The target was 3-dehydroquinate dehydratase from Clostridium botulinum.

Target sequence: MNNILVINGPNLNLLGKREPDIYGNITLENINQKIKLHFKNEDLKIDFFQSNEEGKIIDKIIESEKKYNAIVINPAAYSHYSIAILDAMRSINIPVVEVHLSNIYKREEYRKKSVTAEASLGVISGFGYYGYIMAIEFILNNLVRENNIVVH

Starting minibinder sequence: DEDEDAEFYLFFKKGDDSLSVDMNLNNPDLAIVKASKGHEKIARDLRDALIKAAKQLRDEYAESGGAISEEEYALRVARAIARLIIKQRKKL

Predicted starting complex, target first:
């Protein structure tokens, strides 16, 4: 059985609840349920974590190494400037795939960079919630199935 | 605004090598695929495969007469794109 952790950063708890032009009409709870449903027939456990607090995200990344085979992270705004999250991602030996709901590379100059991408195995941007599904598919096909990764 | 909903970017590493895809599903022929130095053929092959797959999936969705939901179409596209990138990334 493979264990994947999905981490969602600040303000993603507002999805579907406020400012639909910014956050859309689907809640984070709905997204998490769609992800679980899509992979329901896989030998896979997916856990979800969301926090607005940088330190809690850091702690979750570090503690995940002994519990999970991979992380899918949407760092939200922290992706653009958090050296602390970048360093946490560098400190672990499991792969991290980064996801953004909107295409950050088409936004304001200060949002065009992802600092955390430097520690990510890959970045998926602009696919909405399907980006989480793509990230997990990539992990399953590239890191677990093909390489027979043994997590200790 | 509607073009923004169909625009996406993917970037994947393998050691010092990389692949990136910048694509709009409404205009697949405008896809830009880049690879690290020495892997230009991988980028061209990936671009050709992505354009072909995107057009085929759009045609199947349009011809379905509603039998393929918008959500199922989006999932098929995401899956196809991910698997094509994985296939070409292995060649890095």
């Amino acid at each position: 059985m493979n264990n994947i952790l999905v981490i969602n950063g600040p303000n993603l708890n507002l999805l579907g609840k406020r400012e639909p032009d910014i956050y859309g009409n689907i809640t984070l709870e709905n997204i998490n349920q769609k992800i679980k449903l899509h992979f329901k027939n896989e030998d896979l456990k997916i856990d979800f974590f969301q926090s607005n607090e940088e330190g809690k995200i850091i702690d979750k990344i570090i503690e995940s190494e002994k519990k999970y085979n991979a992380i899918v992270i949407n760092p939200a705004a922290y992706s653009h400037y958090s050296i602390a999250i970048l360093d946490a991602m560098r400190s672990i030996n499991i792969p991290v795939v980064e996801v953004h709901l909107s295409n950050i590379y088409k936004r304001e100059e200060y949002r065009k960079k992802s600092v955390t991408a430097e520690a990510s195995l890959g970045v998926i941007s602009g696919f909405g919630y399907y980006g989480y599904i793509m990230a997990i598919e990539f992990i399953l096909n590239n890191l677990v199935r093909e390489n027979n990764i043994v997590v200790h | 605004d509607e073009d923004e909903d169909a625009e996406f970017y993917l970037f994947f590493k393998k050691g010092d090598d990389s692949l990136s895809v910048d694509m709009n599903l409404n205009n697949p022929d405008l896809a830009i695929v880049k690879a690290s130095k020495g892997h230009e053929k991988i980028a061209r092959d990936l671009r050709d495969a992505l354009i072909k797959a995107a057009k085929q999936l759009r045609d199947e969705y349009a011809e379905s007469g509603g039998a393929i939901s918008e959500e199922e179409y989006a999932l098929r596209v995401a899956r196809a794109i991910a698997r094509l990138i994985i296939k070409q990334r292995k060649k890095l």

All structures and binding effects described here were inferred by computation, and none was measured.

The first mutant, p.Phe8Val, improved predicted binding and became the incumbent. Valine, in the binder's first strand, lay against target Gly126 and Phe127 just as phenylalanine had, while binder Glu7 lost a salt bridge to target Lys106. The contacts did not explain the gain, although valine's preference for strands may have contributed.

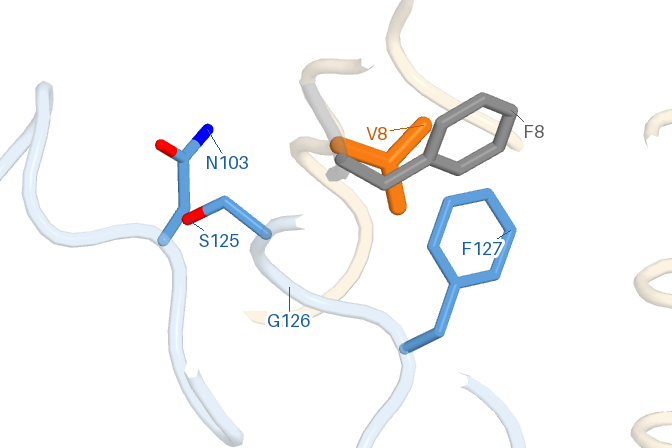
The p.Phe8Val site near target Gly126 and Phe127, with the old side chain gray, the new one orange and target residues blue. Each close-up shows one of several predicted models, with close polar atoms joined by dashes; the discussion ignores those that don't recur across predictions.

With p.Phe11Arg, predicted binding was essentially unchanged, and the incumbent stayed. This strand position kept its backbone hydrogen bond to target Val123, and arginine added hydrogen bonds to target Ser120 and the Ala117 backbone. Binder Lys13, however, lost its own bond to Ser120, so the polar contacts may have been partly redistributed.

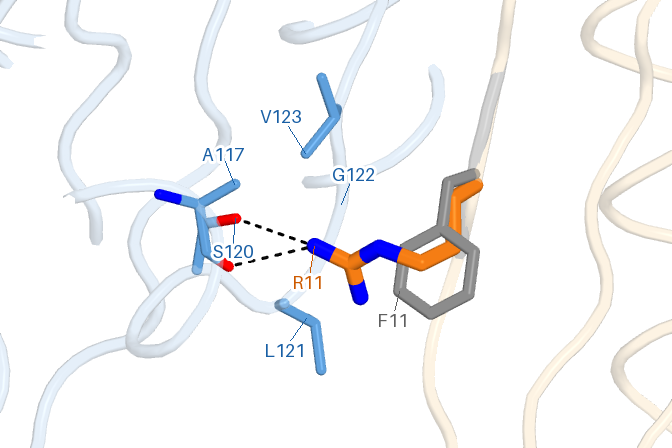
The p.Phe11Arg change beside target Ala117, Ser120 and Val123.

The pair p.His39Arg/p.Ile86Ser was predicted to be slightly helpful and was carried forward. Binder loop position 39 made no lasting target contact with either residue. In the binder's second helix, Ile86 had touched target Phe138 and Asn141, whereas serine touched only Phe138. Binder Leu10 also moved its contact from target Phe127 to Met134. Neither change could be credited separately.

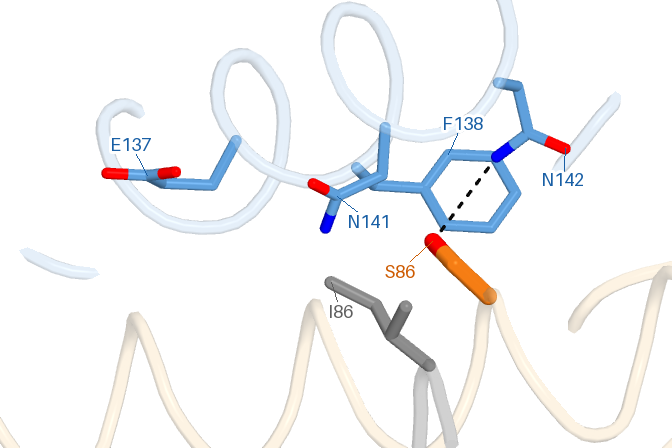
The p.Ile86Ser change with target Phe138, Asn141 and Asn142.

The modelled interface deteriorated sharply with p.Leu10Tyr/p.Leu75Val, which was discarded. On the binder strand, Tyr10 retained target Ile124 but lost Met134; on the helix, Val75 retained target Tyr130 but lost Ile133. The binder shifted, and its Phe12 parted from target Gly122 and Ile124. A bulkier, more polar residue at one site and a shorter one at the other may have fitted this hydrophobic surface poorly.

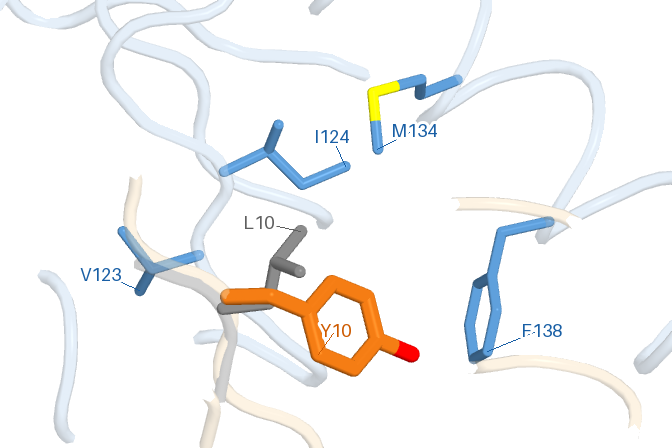
The p.Leu10Tyr change among target Ile124, Met134 and Phe138.

For p.Phe12Glu/p.Ser86Tyr, predicted binding was greatly reduced, and neither change was kept. Binder Phe12 had rested on target Gly122, Ile124 and Phe138, of which glutamate kept only Phe138. Binder Tyr86 left Phe138 for target Asn141 and Arg145, hydrogen bonding to the latter. The binder slid, losing its backbone bonds to target Val123 and Ser125. Placing a charge in a nonpolar site was a plausible cause, though the tyrosine could also have contributed.

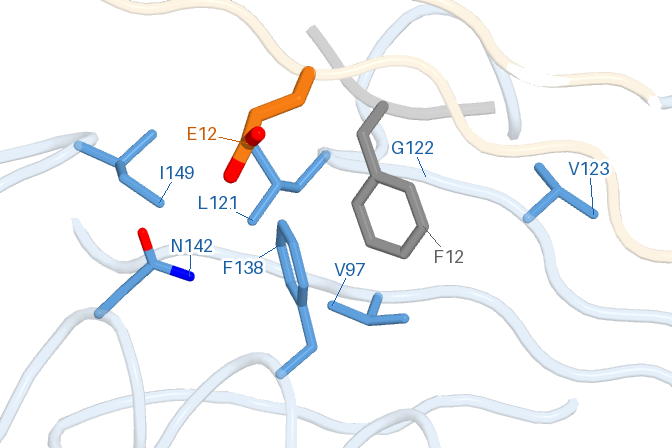
The p.Phe12Glu change near target Val97, Gly122 and Phe138.

On its own, p.Phe12Trp was predicted to be severely damaging and was rejected. Tryptophan preserved the contacts with target Gly122, Ile124 and Phe138 and also reached Val97, while binder Lys13 and Glu71 lost packing against target Leu121 and Tyr130, respectively. These modest differences did not readily account for so large a loss; perhaps the site accommodated the larger ring only under strain.

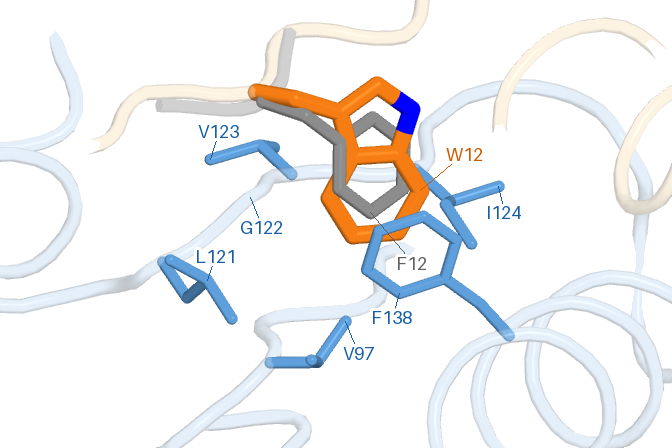
The p.Phe12Trp change with target Val97, Ile124 and Phe138.

The change p.Arg79Leu slightly improved the modelled interface and entered the incumbent. Both residues lay against target His38 and Glu137 from the binder's second helix. The starting design's salt bridge between Arg79 and Glu137 had already lapsed, so leucine may have supplied similar packing with a less flexible side chain. Binder Leu10 and Ile81 also regained contact with target Phe127.

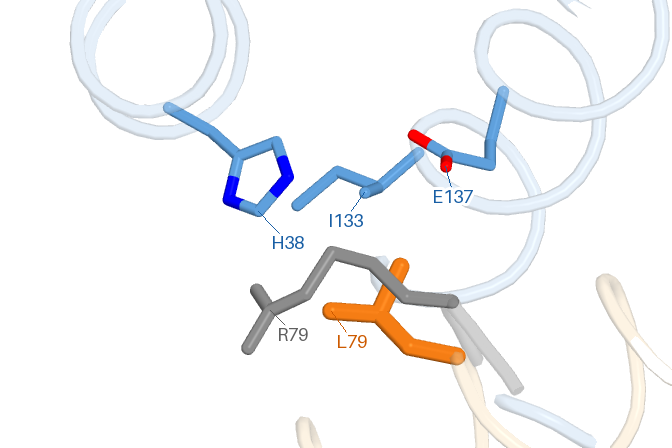
The p.Arg79Leu change beside target His38, Ile133 and Glu137.

Predicted binding was slightly reduced by p.Glu7Asp/p.Lys13Asn, so the incumbent stood. Binder Glu7 had only grazed target Gly126, whereas aspartate formed a salt bridge with target Lys106 and a backbone hydrogen bond to Asn103. Further along the strand, Asn13 kept the bonds to target Ser120 and Leu121 but lost lysine's bond to the Glu118 backbone. The new polar contacts thus brought no net benefit in this combination.

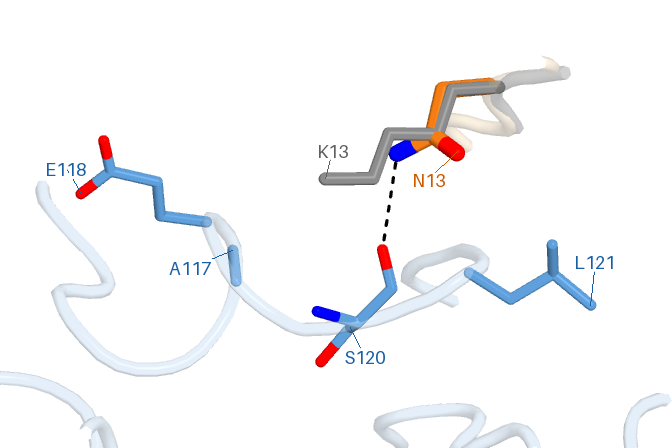
The p.Lys13Asn change near target Glu118, Ser120 and Leu121.

The triple mutant p.Val8Thr/p.Phe11Arg/p.Arg89Tyr was predicted to be tolerated, without advantage, and was not adopted. Binder Thr8 kept target Phe127 but lost Gly126, and Arg11 added bonds to the backbone of target Ala117 and Ser120. On the helix, Tyr89 lay against target Phe138 and Asn142, giving up arginine's hydrogen bond to Asn142 and its contact with Leu121. Gains and losses may have cancelled, or each may have been small.

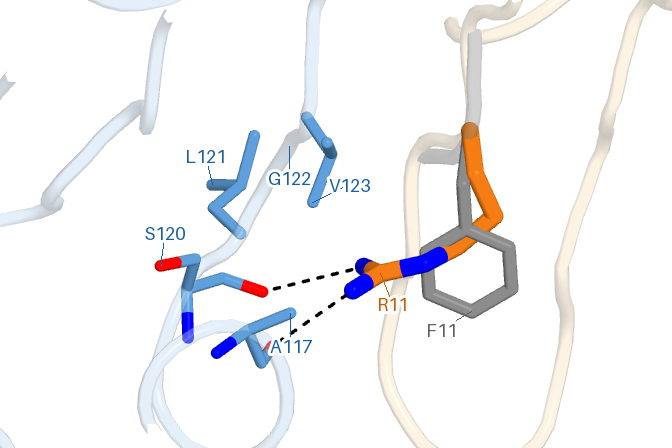
The p.Phe11Arg change in the triple mutant, with target Ala117, Ser120 and Val123.

Introducing p.Lys13Trp left predicted binding about the same, and lysine was retained. Tryptophan gave up the hydrogen bonds to the backbone of target Glu118 and Ser120 but preserved both packing and backbone pairing with Leu121. This suggested that the lysine's side-chain bonds were dispensable.

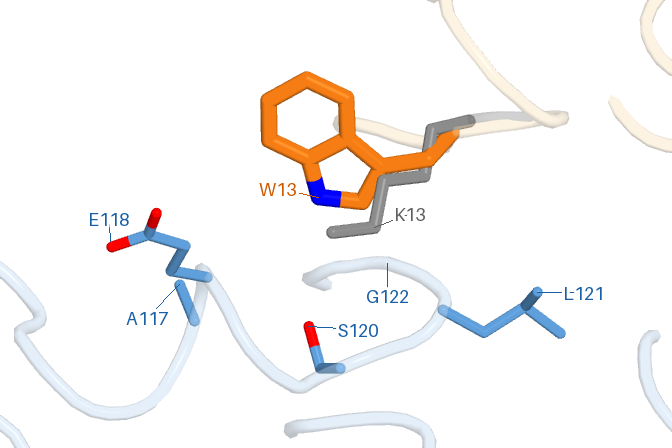
The p.Lys13Trp change alongside target Glu118, Ser120 and Leu121.

The combination p.Phe12Ser/p.Glu71Trp was predicted to be very harmful and was set aside. Binder Ser12 lost phenylalanine's packing and merely brushed target Leu121. In the helix, Trp71 lay on target Tyr130 and Ile133, without glutamate's salt bridge to Lys34 or its hydrogen bonds to Tyr129 and Tyr130. The binder adopted a different placement, which could have followed from losing the hydrophobic anchor, the polar one or both.

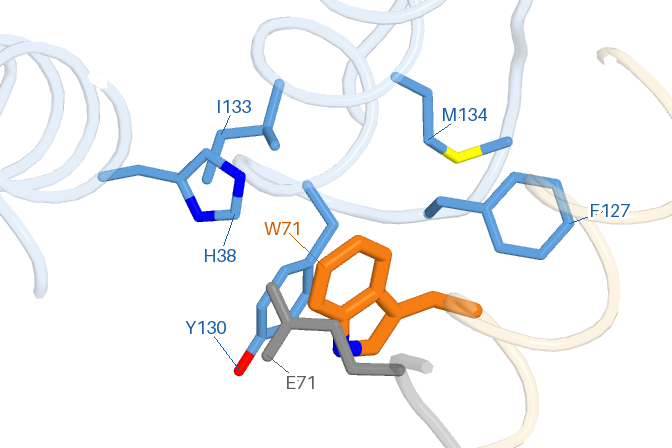
The p.Glu71Trp change near target Tyr130 and Ile133, with the old binder superimposed on the new pose.

The mutant p.Arg83Tyr appeared harmless but no better in the prediction, leaving the incumbent in place. Arginine had formed a salt bridge from the binder helix to target Glu137, whereas tyrosine made only glancing contact with target Asn141 and Arg145. The bridge therefore seemed to contribute little, as is common for charge pairs exposed to water.

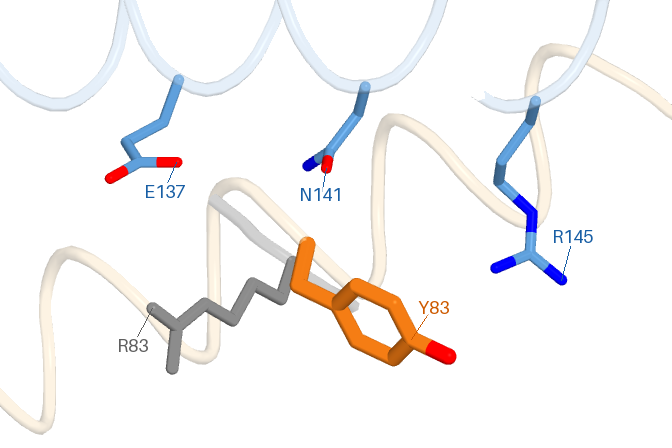
The p.Arg83Tyr change with target Glu137, Asn141 and Arg145.

No appreciable difference in predicted binding followed p.Glu4Leu, which was not retained. Glutamate in this binder loop had no stable partner on the target, while leucine reached target Phe127 and Tyr130. Meanwhile, binder Leu75, Leu79 and Ser86 lost contact with target Ile133, Glu137 and Phe138, respectively, possibly offsetting the new packing.

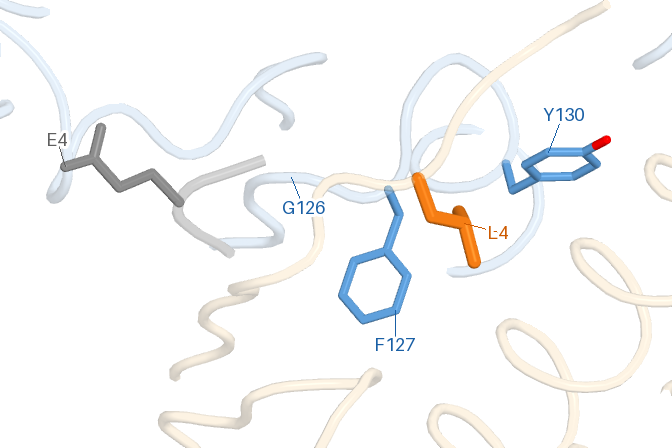
The p.Glu4Leu change near target Phe127 and Tyr130, with the old binder overlaid on the new pose.

With p.Phe11Arg/p.Ala78Ser/p.Ala82Ile, the modelled interface improved slightly, and all three changes were kept. Binder Arg11 bonded to the backbone of target Ala117 and Ser120. In the helix, Ser78 kept target Met134 but lost Tyr130, while Ile82 extended alanine's contact with Met134 to Glu137 and Phe138. Since p.Phe11Arg alone had been neutral earlier, fuller packing by isoleucine was a plausible explanation, but no mutant isolated it.

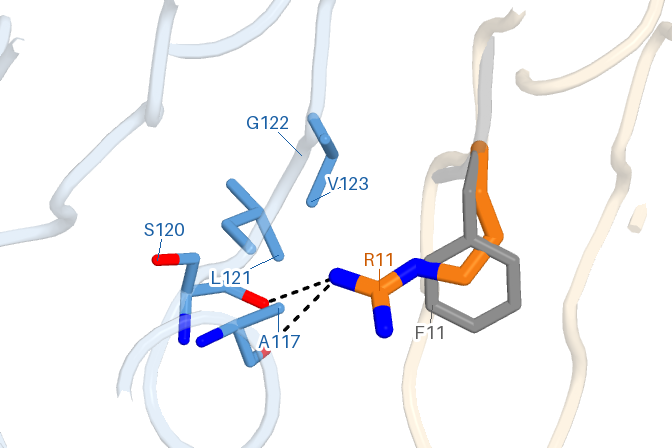
The p.Phe11Arg change beside target Ala117, Ser120, Leu121 and Val123.

That mutant was the best design overall, with predicted binding greatly improved over the start and a confidently modelled interface. It carried p.Phe8Val/p.Phe11Arg/p.His39Arg/p.Ala78Ser/p.Arg79Leu/p.Ala82Ile/p.Ile86Ser.

Final sequence: DEDEDAEVYLRFKKGDDSLSVDMNLNNPDLAIVKASKGREKIARDLRDALIKAAKQLRDEYAESGGAISEEEYALRVSLAIIRLISKQRKKL

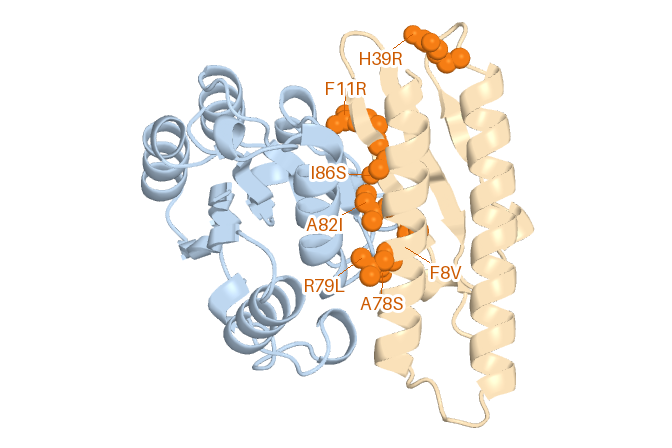
The whole final complex, with the target pale blue, the binder pale orange and side chains differing from the start as orange spheres.

Taken together, the predictions favored a binder strand whose backbone paired with target Leu121, Val123 and Ser125, alongside a helix covering target Tyr130, Ile133, Met134 and Phe138. On the strand, they favored valine over phenylalanine at position 8, with Leu10 and Phe12 against target Ile124. On the helix, the preferred design placed Glu71 by target Lys34 and Tyr129, aliphatic side chains at 75, 79 and 82, and serines at 78 and 86, although only position 79 among these was tested alone. Binder positions 4, 11, 13 and 83 tolerated quite different side chains, and extra contacts at 4 or 11 did not by themselves improve predicted binding.

The predictions argued most strongly against replacing binder Phe12: tryptophan was damaging alone, as were glutamate and serine within double mutants. They also disfavored combining tyrosine at 10 with valine at 75, and gave reason for caution over tryptophan at 71.